The target was holo-[acyl-carrier-protein] synthase from a Bacillota bacterium: MIAGIGVDIVEIKRIGKVLDKHGDRFLDRFLTAAEQTYWRQWGARLETLAGYWAAKEAVAKALGTGFTGFGFSDIAIKHNRLGRPTVELTGGAATLAAQIGVSCVWLSISHSAVNAVAMAIGEVRTS

The starting design was a minibinder of 75 residues: DLSYLYAEILEEAVEGAEGEEAELRYDYGLVVMYEVSVQMRREAEAAGQPEIPREEFRRRALARIRAELEAADRQ

Folding the sequences together gives this model.
Amino acid sequence: MIAGIGVDIVEIKRIGKVLDKHGDRFLDRFLTAAEQTYWRQWGARLETLAGYWAAKEAVAKALGTGFTGFGFSDIAIKHNRLGRPTVELTGGAATLAAQIGVSCVWLSISHSAVNAVAMAIGEVRTS
Amino acid sequence: DLSYLYAEILEEAVEGAEGEEAELRYDYGLVVMYEVSVQMRREAEAAGQPEIPREEFRRRALARIRAELEAADRQ
Repeated sequence: MIAGIGVDIVEIKRIGKVLDKHGDRFLDRFLTAAEQTYWRQWGARLETLAGYWAAKEAVAKALGTGFTGFGFSDIAIKHNRLGRPTVELTGGAATLAAQIGVSCVWLSISHSAVNAVAMAIGEVRTS
Repeated sequence: DLSYLYAEILEEAVEGAEGEEAELRYDYGLVVMYEVSVQMRREAEAAGQPEIPREEFRRRALARIRAELEAADRQ
């Protein structure tokens, strides 16, 4: 059963300007250590960073409240061996997912030269 | 529903700024505000409260955003 859906689009250039202005203060609040390591390992590409922003916003919307009582680093974007993004929830995001019965969050990320877009689906699995 | 409150805080934090500067304040302000939200949720849970106090959140989030933006401007 689908409990929620979220979509978000962000201008890649806007994320670039925030990174240029705030540097590590932004990254440390926005990304987990593992995400920063992965991002740097794969070229520190701005479109990838914008994709993470859109993804975390989309996931928060799919949970039904936006970012209420949890932050960007409570939603971790990981990649499986095929390169497909996957979602791990921790802290307040994991607590919210448990409260609303969401056991799995599906994620797709795409970008053009200008924008990154992400879509998330919160799924309730019954036994 | 905190989404309306979040928008009000961010609009106040960018007051007086235009164009690119307003966008920068808004985008970074979001990150800072979410951190304050996490901190206050932890406090509320420790105190056995079901929700964060909305007016205190507005005050703390705005003050923290302004402080972070001023620190960034000095660099």

The site on the target combined basic helical residues (Arg14, Lys17, Lys21, Arg25, Arg29), a hydrophobic patch (Val18, Phe26, Trp53, Phe72) and a glycine-rich loop bearing Phe67 and Phe70. The binder lay against it mainly through its second helix. All structures and outcomes came from comparing computed models, and none was measured. Each design was made from the running best, initially the starting sequence, and swaps were carried forward only where stated.

Introduced at the binder's C-terminus, glutamine 75 to tryptophan was a predicted setback for binding. The glutamine had only grazed target Arg25, and the tryptophan found no lasting partner, so its large ring apparently added nothing to the interface.

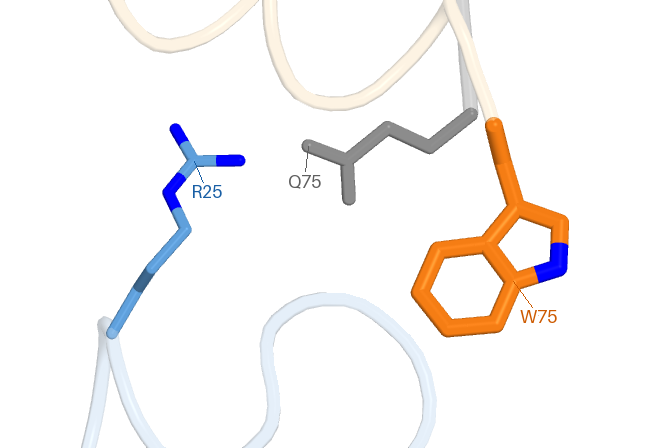
Glutamine 75 to tryptophan near target Arg25, with the old side chain gray, the new one orange and target residues blue. Each close-up shows one of several predicted models, with close polar atoms joined by dashes; only those that persist from model to model count as bonds in the text.

Applied together in helix 2, glutamate 23 to valine and glutamate 35 to glutamine were predicted to be detrimental to binding. Binder Val23 still rested on target Arg14, while position 35 traded its salt bridge with target Arg29 for a hydrogen bond. Removing two acids beside a basic surface probably hurt, though neither swap was tested alone.

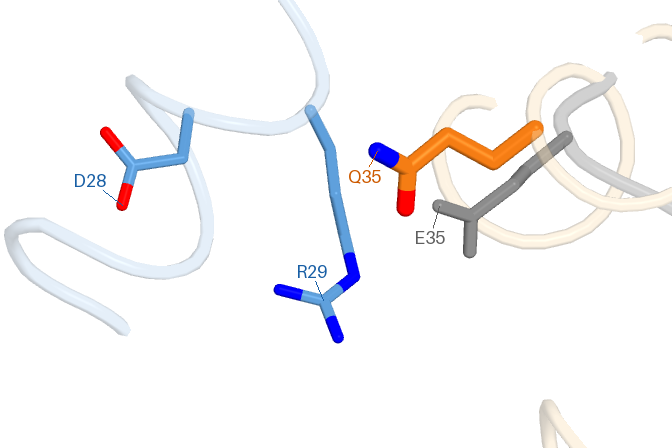
Glutamate 35 to glutamine, with target Asp28 and Arg29.

Glutamate 68 to arginine, in helix 3, rendered the binder far less potent in the prediction. The glutamate had formed salt bridges with target Arg25 and Arg29, and the variant could not be placed reliably. The reversed charge likely turned attraction into repulsion.

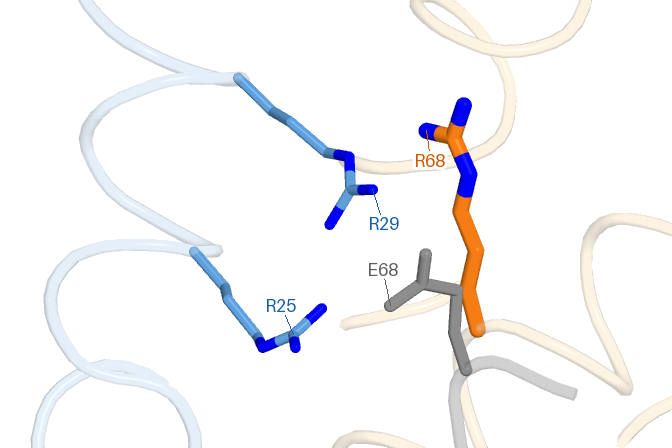
Glutamate 68 to arginine, laid onto the earlier pose beside target Arg25 and Arg29.

Within helix 2, valine 31 to isoleucine plus serine 37 to alanine sharply decreased predicted affinity. Binder Ile31 touched target Phe26, Arg29, Trp53 and Phe72, just as valine had, while position 37 lost its faint contact with the target loop. The extra carbon at 31 may have crowded a snug pocket, but the contacts did not settle the cause.

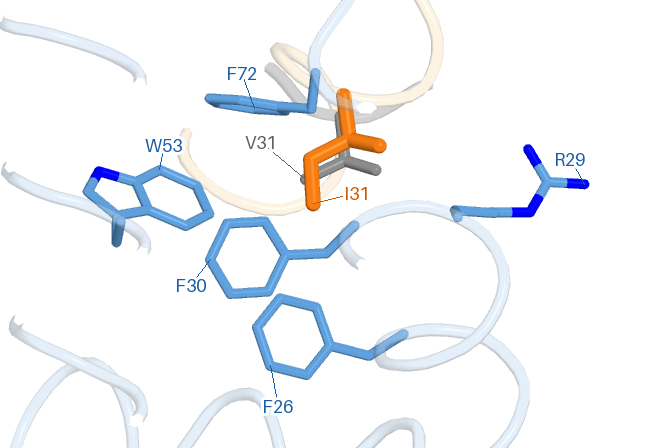
Valine 31 to isoleucine among target Phe26, Arg29, Trp53 and Phe72.

Judged against the running best, the design with leucine 69 to methionine and alanine 72 to isoleucine had a looser predicted hold. In helix 3, position 69 lost its slight touch on target His22, while the larger side chain at 72 settled against target Lys21 and His22. These contacts left the decline unexplained.

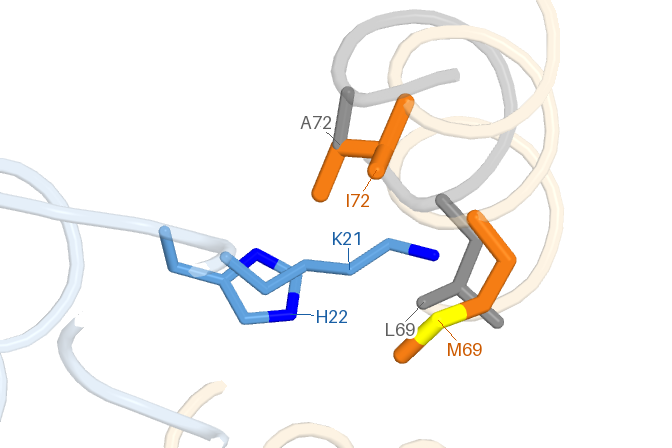
Leucine 69 to methionine and alanine 72 to isoleucine, with target Lys21 and His22.

The computed verdict on serine 37 to lysine was greatly reduced binding. The serine had skimmed target Phe67, Gly69 and Phe70, and the variant had no dependable binding position. A long, charged side chain may have suited this uncharged loop poorly.

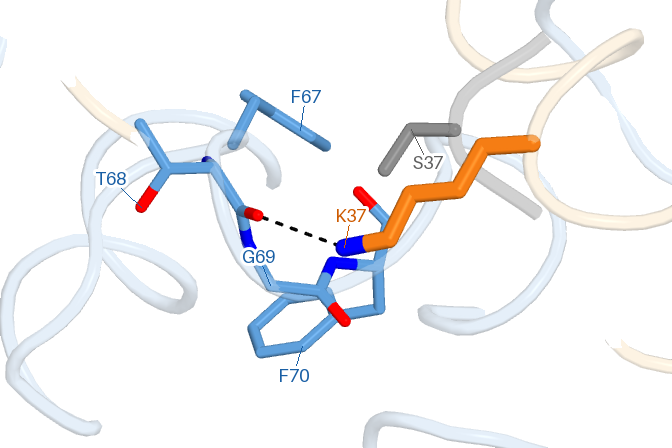
Serine 37 to lysine beside the target loop from Phe67 to Phe70.

Introduced near the binder's N-terminus, leucine 2 to arginine was a predicted improvement, and the design became the running best. The leucine had leaned on target Thr68, whereas the arginine held no steady contact. Elsewhere, binder Leu5 met target Phe67, binder Ser37 met target Gly69, and binder Arg41 hydrogen-bonded to the backbone of target Thr68. Other contacts lapsed, including binder Tyr6's hydrogen bond to the loop, so the benefit may have come indirectly from a resettled interface.

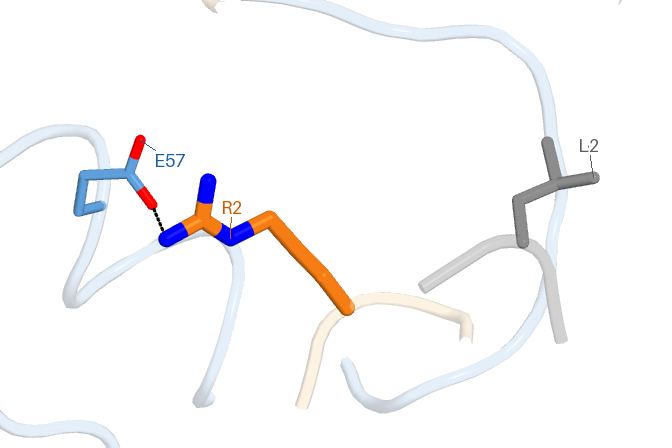
Leucine 2 to arginine near target Glu57, with the old binder laid onto the new pose.

Applied to this binder, arginine 41 to tyrosine and alanine 72 to methionine were predicted to be highly detrimental. Binder Arg41 had held target Thr68 and Gly69, and binder Ala72 had sat just within reach of target Lys21 and His22. The variant's placement was uncertain. Losing arginine's hydrogen bond to the backbone was a plausible cause, but could not be separated from the added bulk at 72.

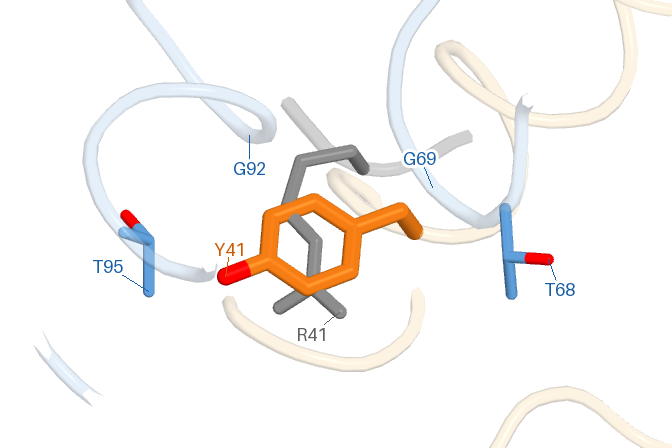
Arginine 41 to tyrosine, with target Thr68, Gly69, Gly92 and Thr95.

Glutamate 23 to aspartate with valine 38 to proline left the binder much less potent in the model. The shorter acid scarcely reached target Arg14, while the proline kept valine's contact with target Phe70 and added Gly69. Proline lacks the backbone hydrogen that helices rely on, so it may have distorted helix 2.

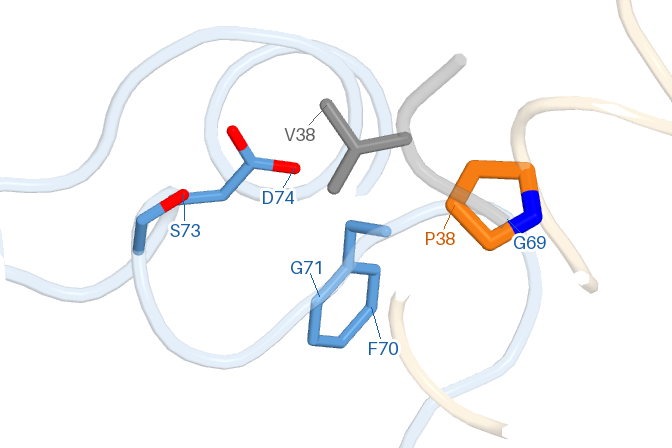
Valine 38 to proline beside target Gly69, Phe70 and Gly71.

Within the binder, valine 32 to phenylalanine and alanine 72 to valine greatly lowered computed affinity. Both positions went from marginal to firmer contact, the phenylalanine on target Arg29 and the valine on target His22 and Arg25. Bulk at these edges perhaps disturbed the fit, since binder Leu24 also came away from target Lys21.

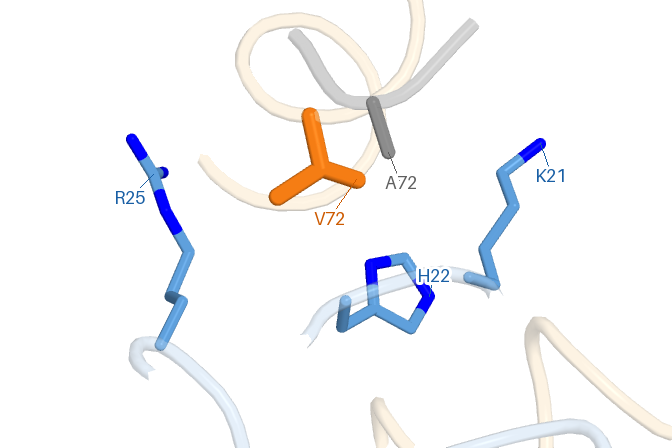
Alanine 72 to valine, with target Lys21, His22 and Arg25.

Against the running best, the aspartate 27 to valine design had a far looser modelled grip. The aspartate, in helix 2, had formed a salt bridge with target Arg14. The valine nestled against target Arg14, Val18, Phe26 and Trp53, but this broader packing apparently could not replace the charge pair.

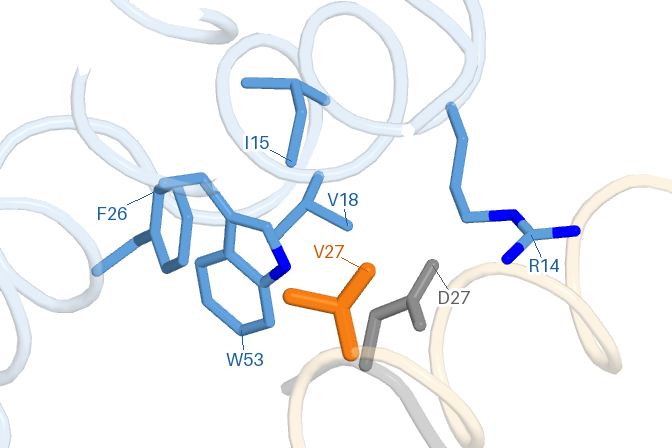
Aspartate 27 to valine among target Arg14, Val18, Phe26 and Trp53.

The verdict on serine 37 to arginine was much weaker predicted binding. The serine had by now rested on target Gly69, which the arginine hardly touched, and binder Arg41 lost its hydrogen bond to target Thr68. Like the lysine result, this suggested that long, positive side chains fitted badly here.

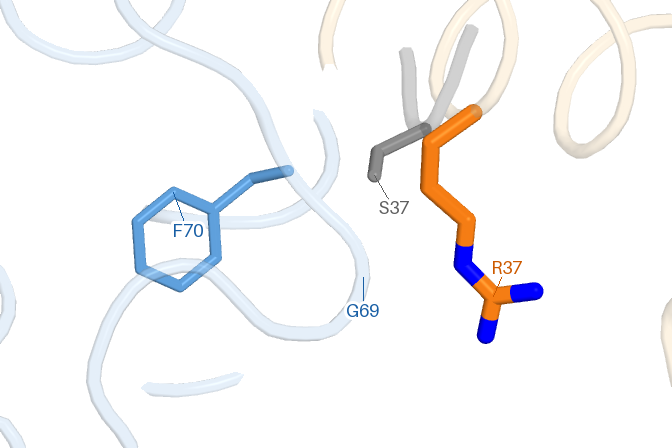
Serine 37 to arginine beside target Gly69 and Phe70.

Introduced into helix 2, tyrosine 34 to phenylalanine was a large predicted setback. The ring stayed on target Gly71 and Phe72 and gained Phe67, while binder Leu5 and Arg41 lost contacts with the loop. Only a hydroxyl had been removed, which suggested a polar role for it, although the running best showed no hydrogen bond from it to the target.

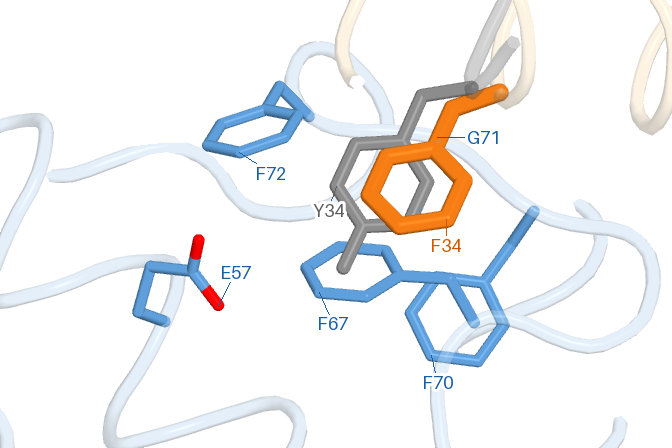
Tyrosine 34 to phenylalanine, with target Glu57, Phe67, Gly71 and Phe72.

Applied alone, valine 31 to phenylalanine was predicted to be very harmful to binding. The valine had been enclosed by target Phe26, Arg29, Trp53 and Phe72, and no trustworthy arrangement emerged for the variant. The pocket probably lacked room for a larger residue, consistent with the earlier design containing isoleucine there.

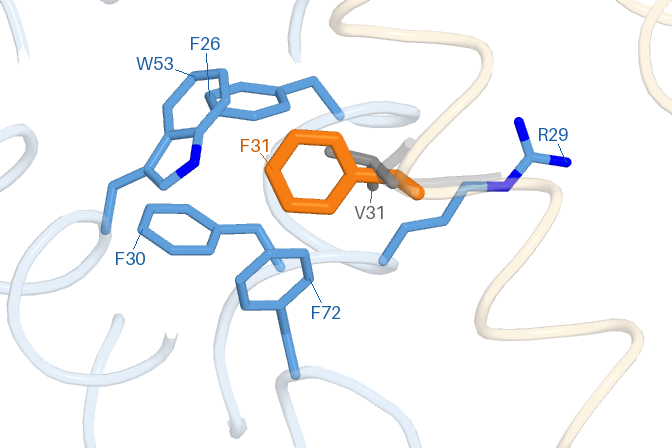
Valine 31 to phenylalanine among target Phe26, Arg29, Trp53 and Phe72.

Alanine 7 to aspartate with tyrosine 28 to tryptophan rendered the binder more potent in the prediction, and both swaps were carried forward. Position 7, in helix 1, had no stable target contact before or after. The tyrosine had touched target Val18, His22 and Phe26 and hydrogen-bonded to Arg29, whereas the tryptophan lay against target His22, Arg25, Phe26 and Arg29. A broad ring suits both aromatic and arginine neighbors and may explain the gain, though neither swap was isolated.

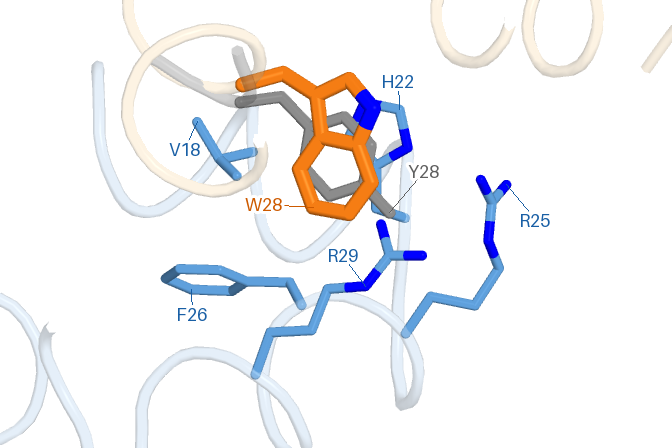
Tyrosine 28 to tryptophan, with target Val18, His22, Arg25, Phe26 and Arg29.

Within this binder, leucine 5 to threonine and leucine 24 to aspartate decreased expected affinity. Position 5 let go of target Phe67, and position 24 exchanged packing against target Lys17, Val18 and Lys21 for a salt bridge with Lys21. The new charge pair seemingly did not repay the lost hydrophobic contacts.

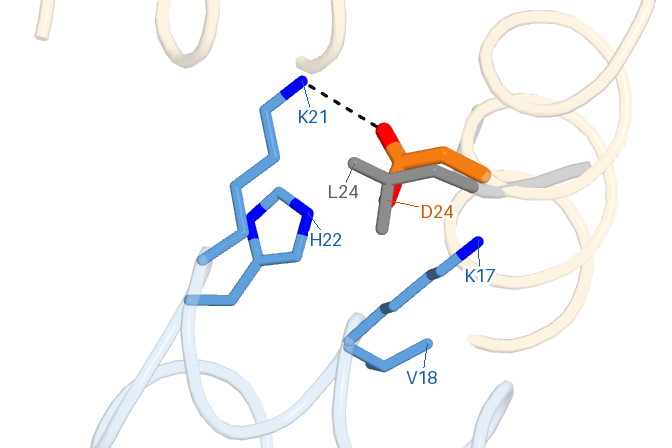
Leucine 24 to aspartate beside target Lys17, Val18, Lys21 and His22.

Compared with the running best, tyrosine 6 to tryptophan gave a looser predicted hold. Both rings reached from helix 1 to target Phe67, so the contacts offered no explanation.

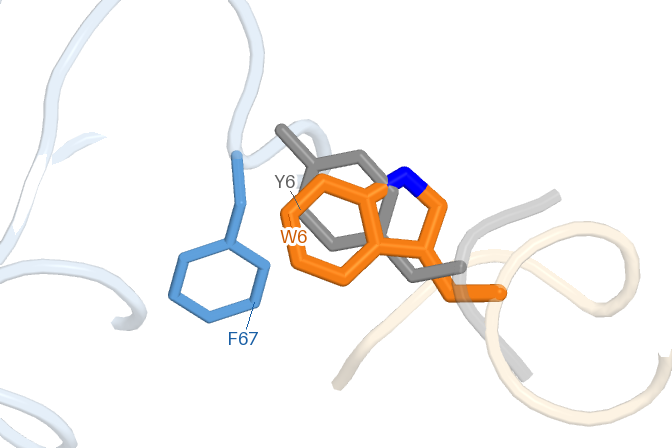
Tyrosine 6 to tryptophan beside target Phe67.

The computed verdict on serine 37 to isoleucine was improved binding, and the swap was kept. Where serine had met only target Gly69, isoleucine covered Phe70 as well, although binder Val38 and Arg41 lost their contacts with the loop. A branched hydrophobic side chain probably matched this surface better than lysine or arginine, and offered more reach than serine or alanine.

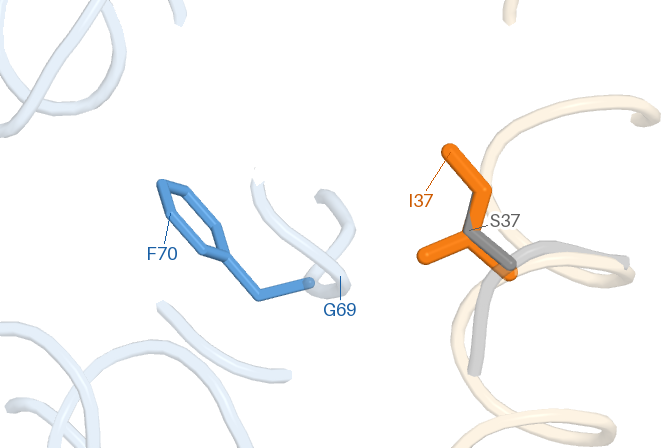
Serine 37 to isoleucine beside target Gly69 and Phe70.

The overall best design combined leucine 2 to arginine, alanine 7 to aspartate, tyrosine 28 to tryptophan and serine 37 to isoleucine. It had a confidently modelled interface and was predicted to bind far better than the start. Its sequence was: DRSYLYDEILEEAVEGAEGEEAELRYDWGLVVMYEVIVQMRREAEAAGQPEIPREEFRRRALARIRAELEAADRQ

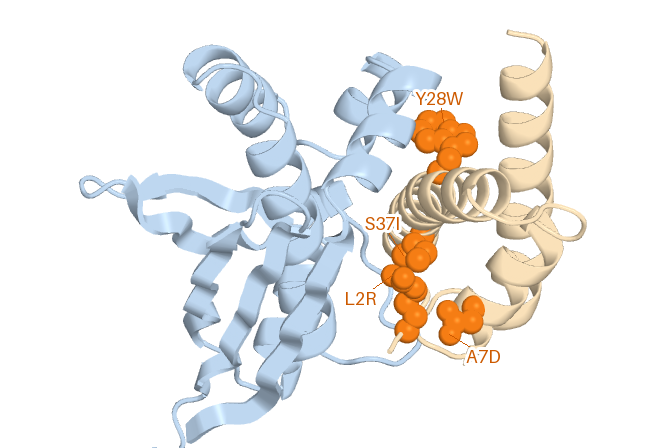
The final complex, with the target pale blue, the binder pale orange and side chains that differ from the start as orange spheres.

Against this target, the predictions favored a helix with a closely fitted hydrophobic face: leucine at binder position 24, tryptophan at 28 (tested only alongside aspartate at 7), a small valine at 31, tyrosine at 34 and isoleucine at 37. Around that face they favored acids, with binder Asp27 paired to target Arg14 and binder Glu35 and Glu68 to target Arg29. In the final model, binder Leu5 and Tyr6 helped cover target Phe67, and target Glu57 formed a salt bridge with binder Arg2 and a hydrogen bond with binder Tyr34, a possible reason for the preferences at those two positions.

The predictions disfavored removing or reversing the paired acids, enlarging position 31, dropping the hydroxyl at 34 and placing a positive charge at 37. Designs with proline in helix 2 or more bulk at 72 also fared worse, though those swaps always came with others.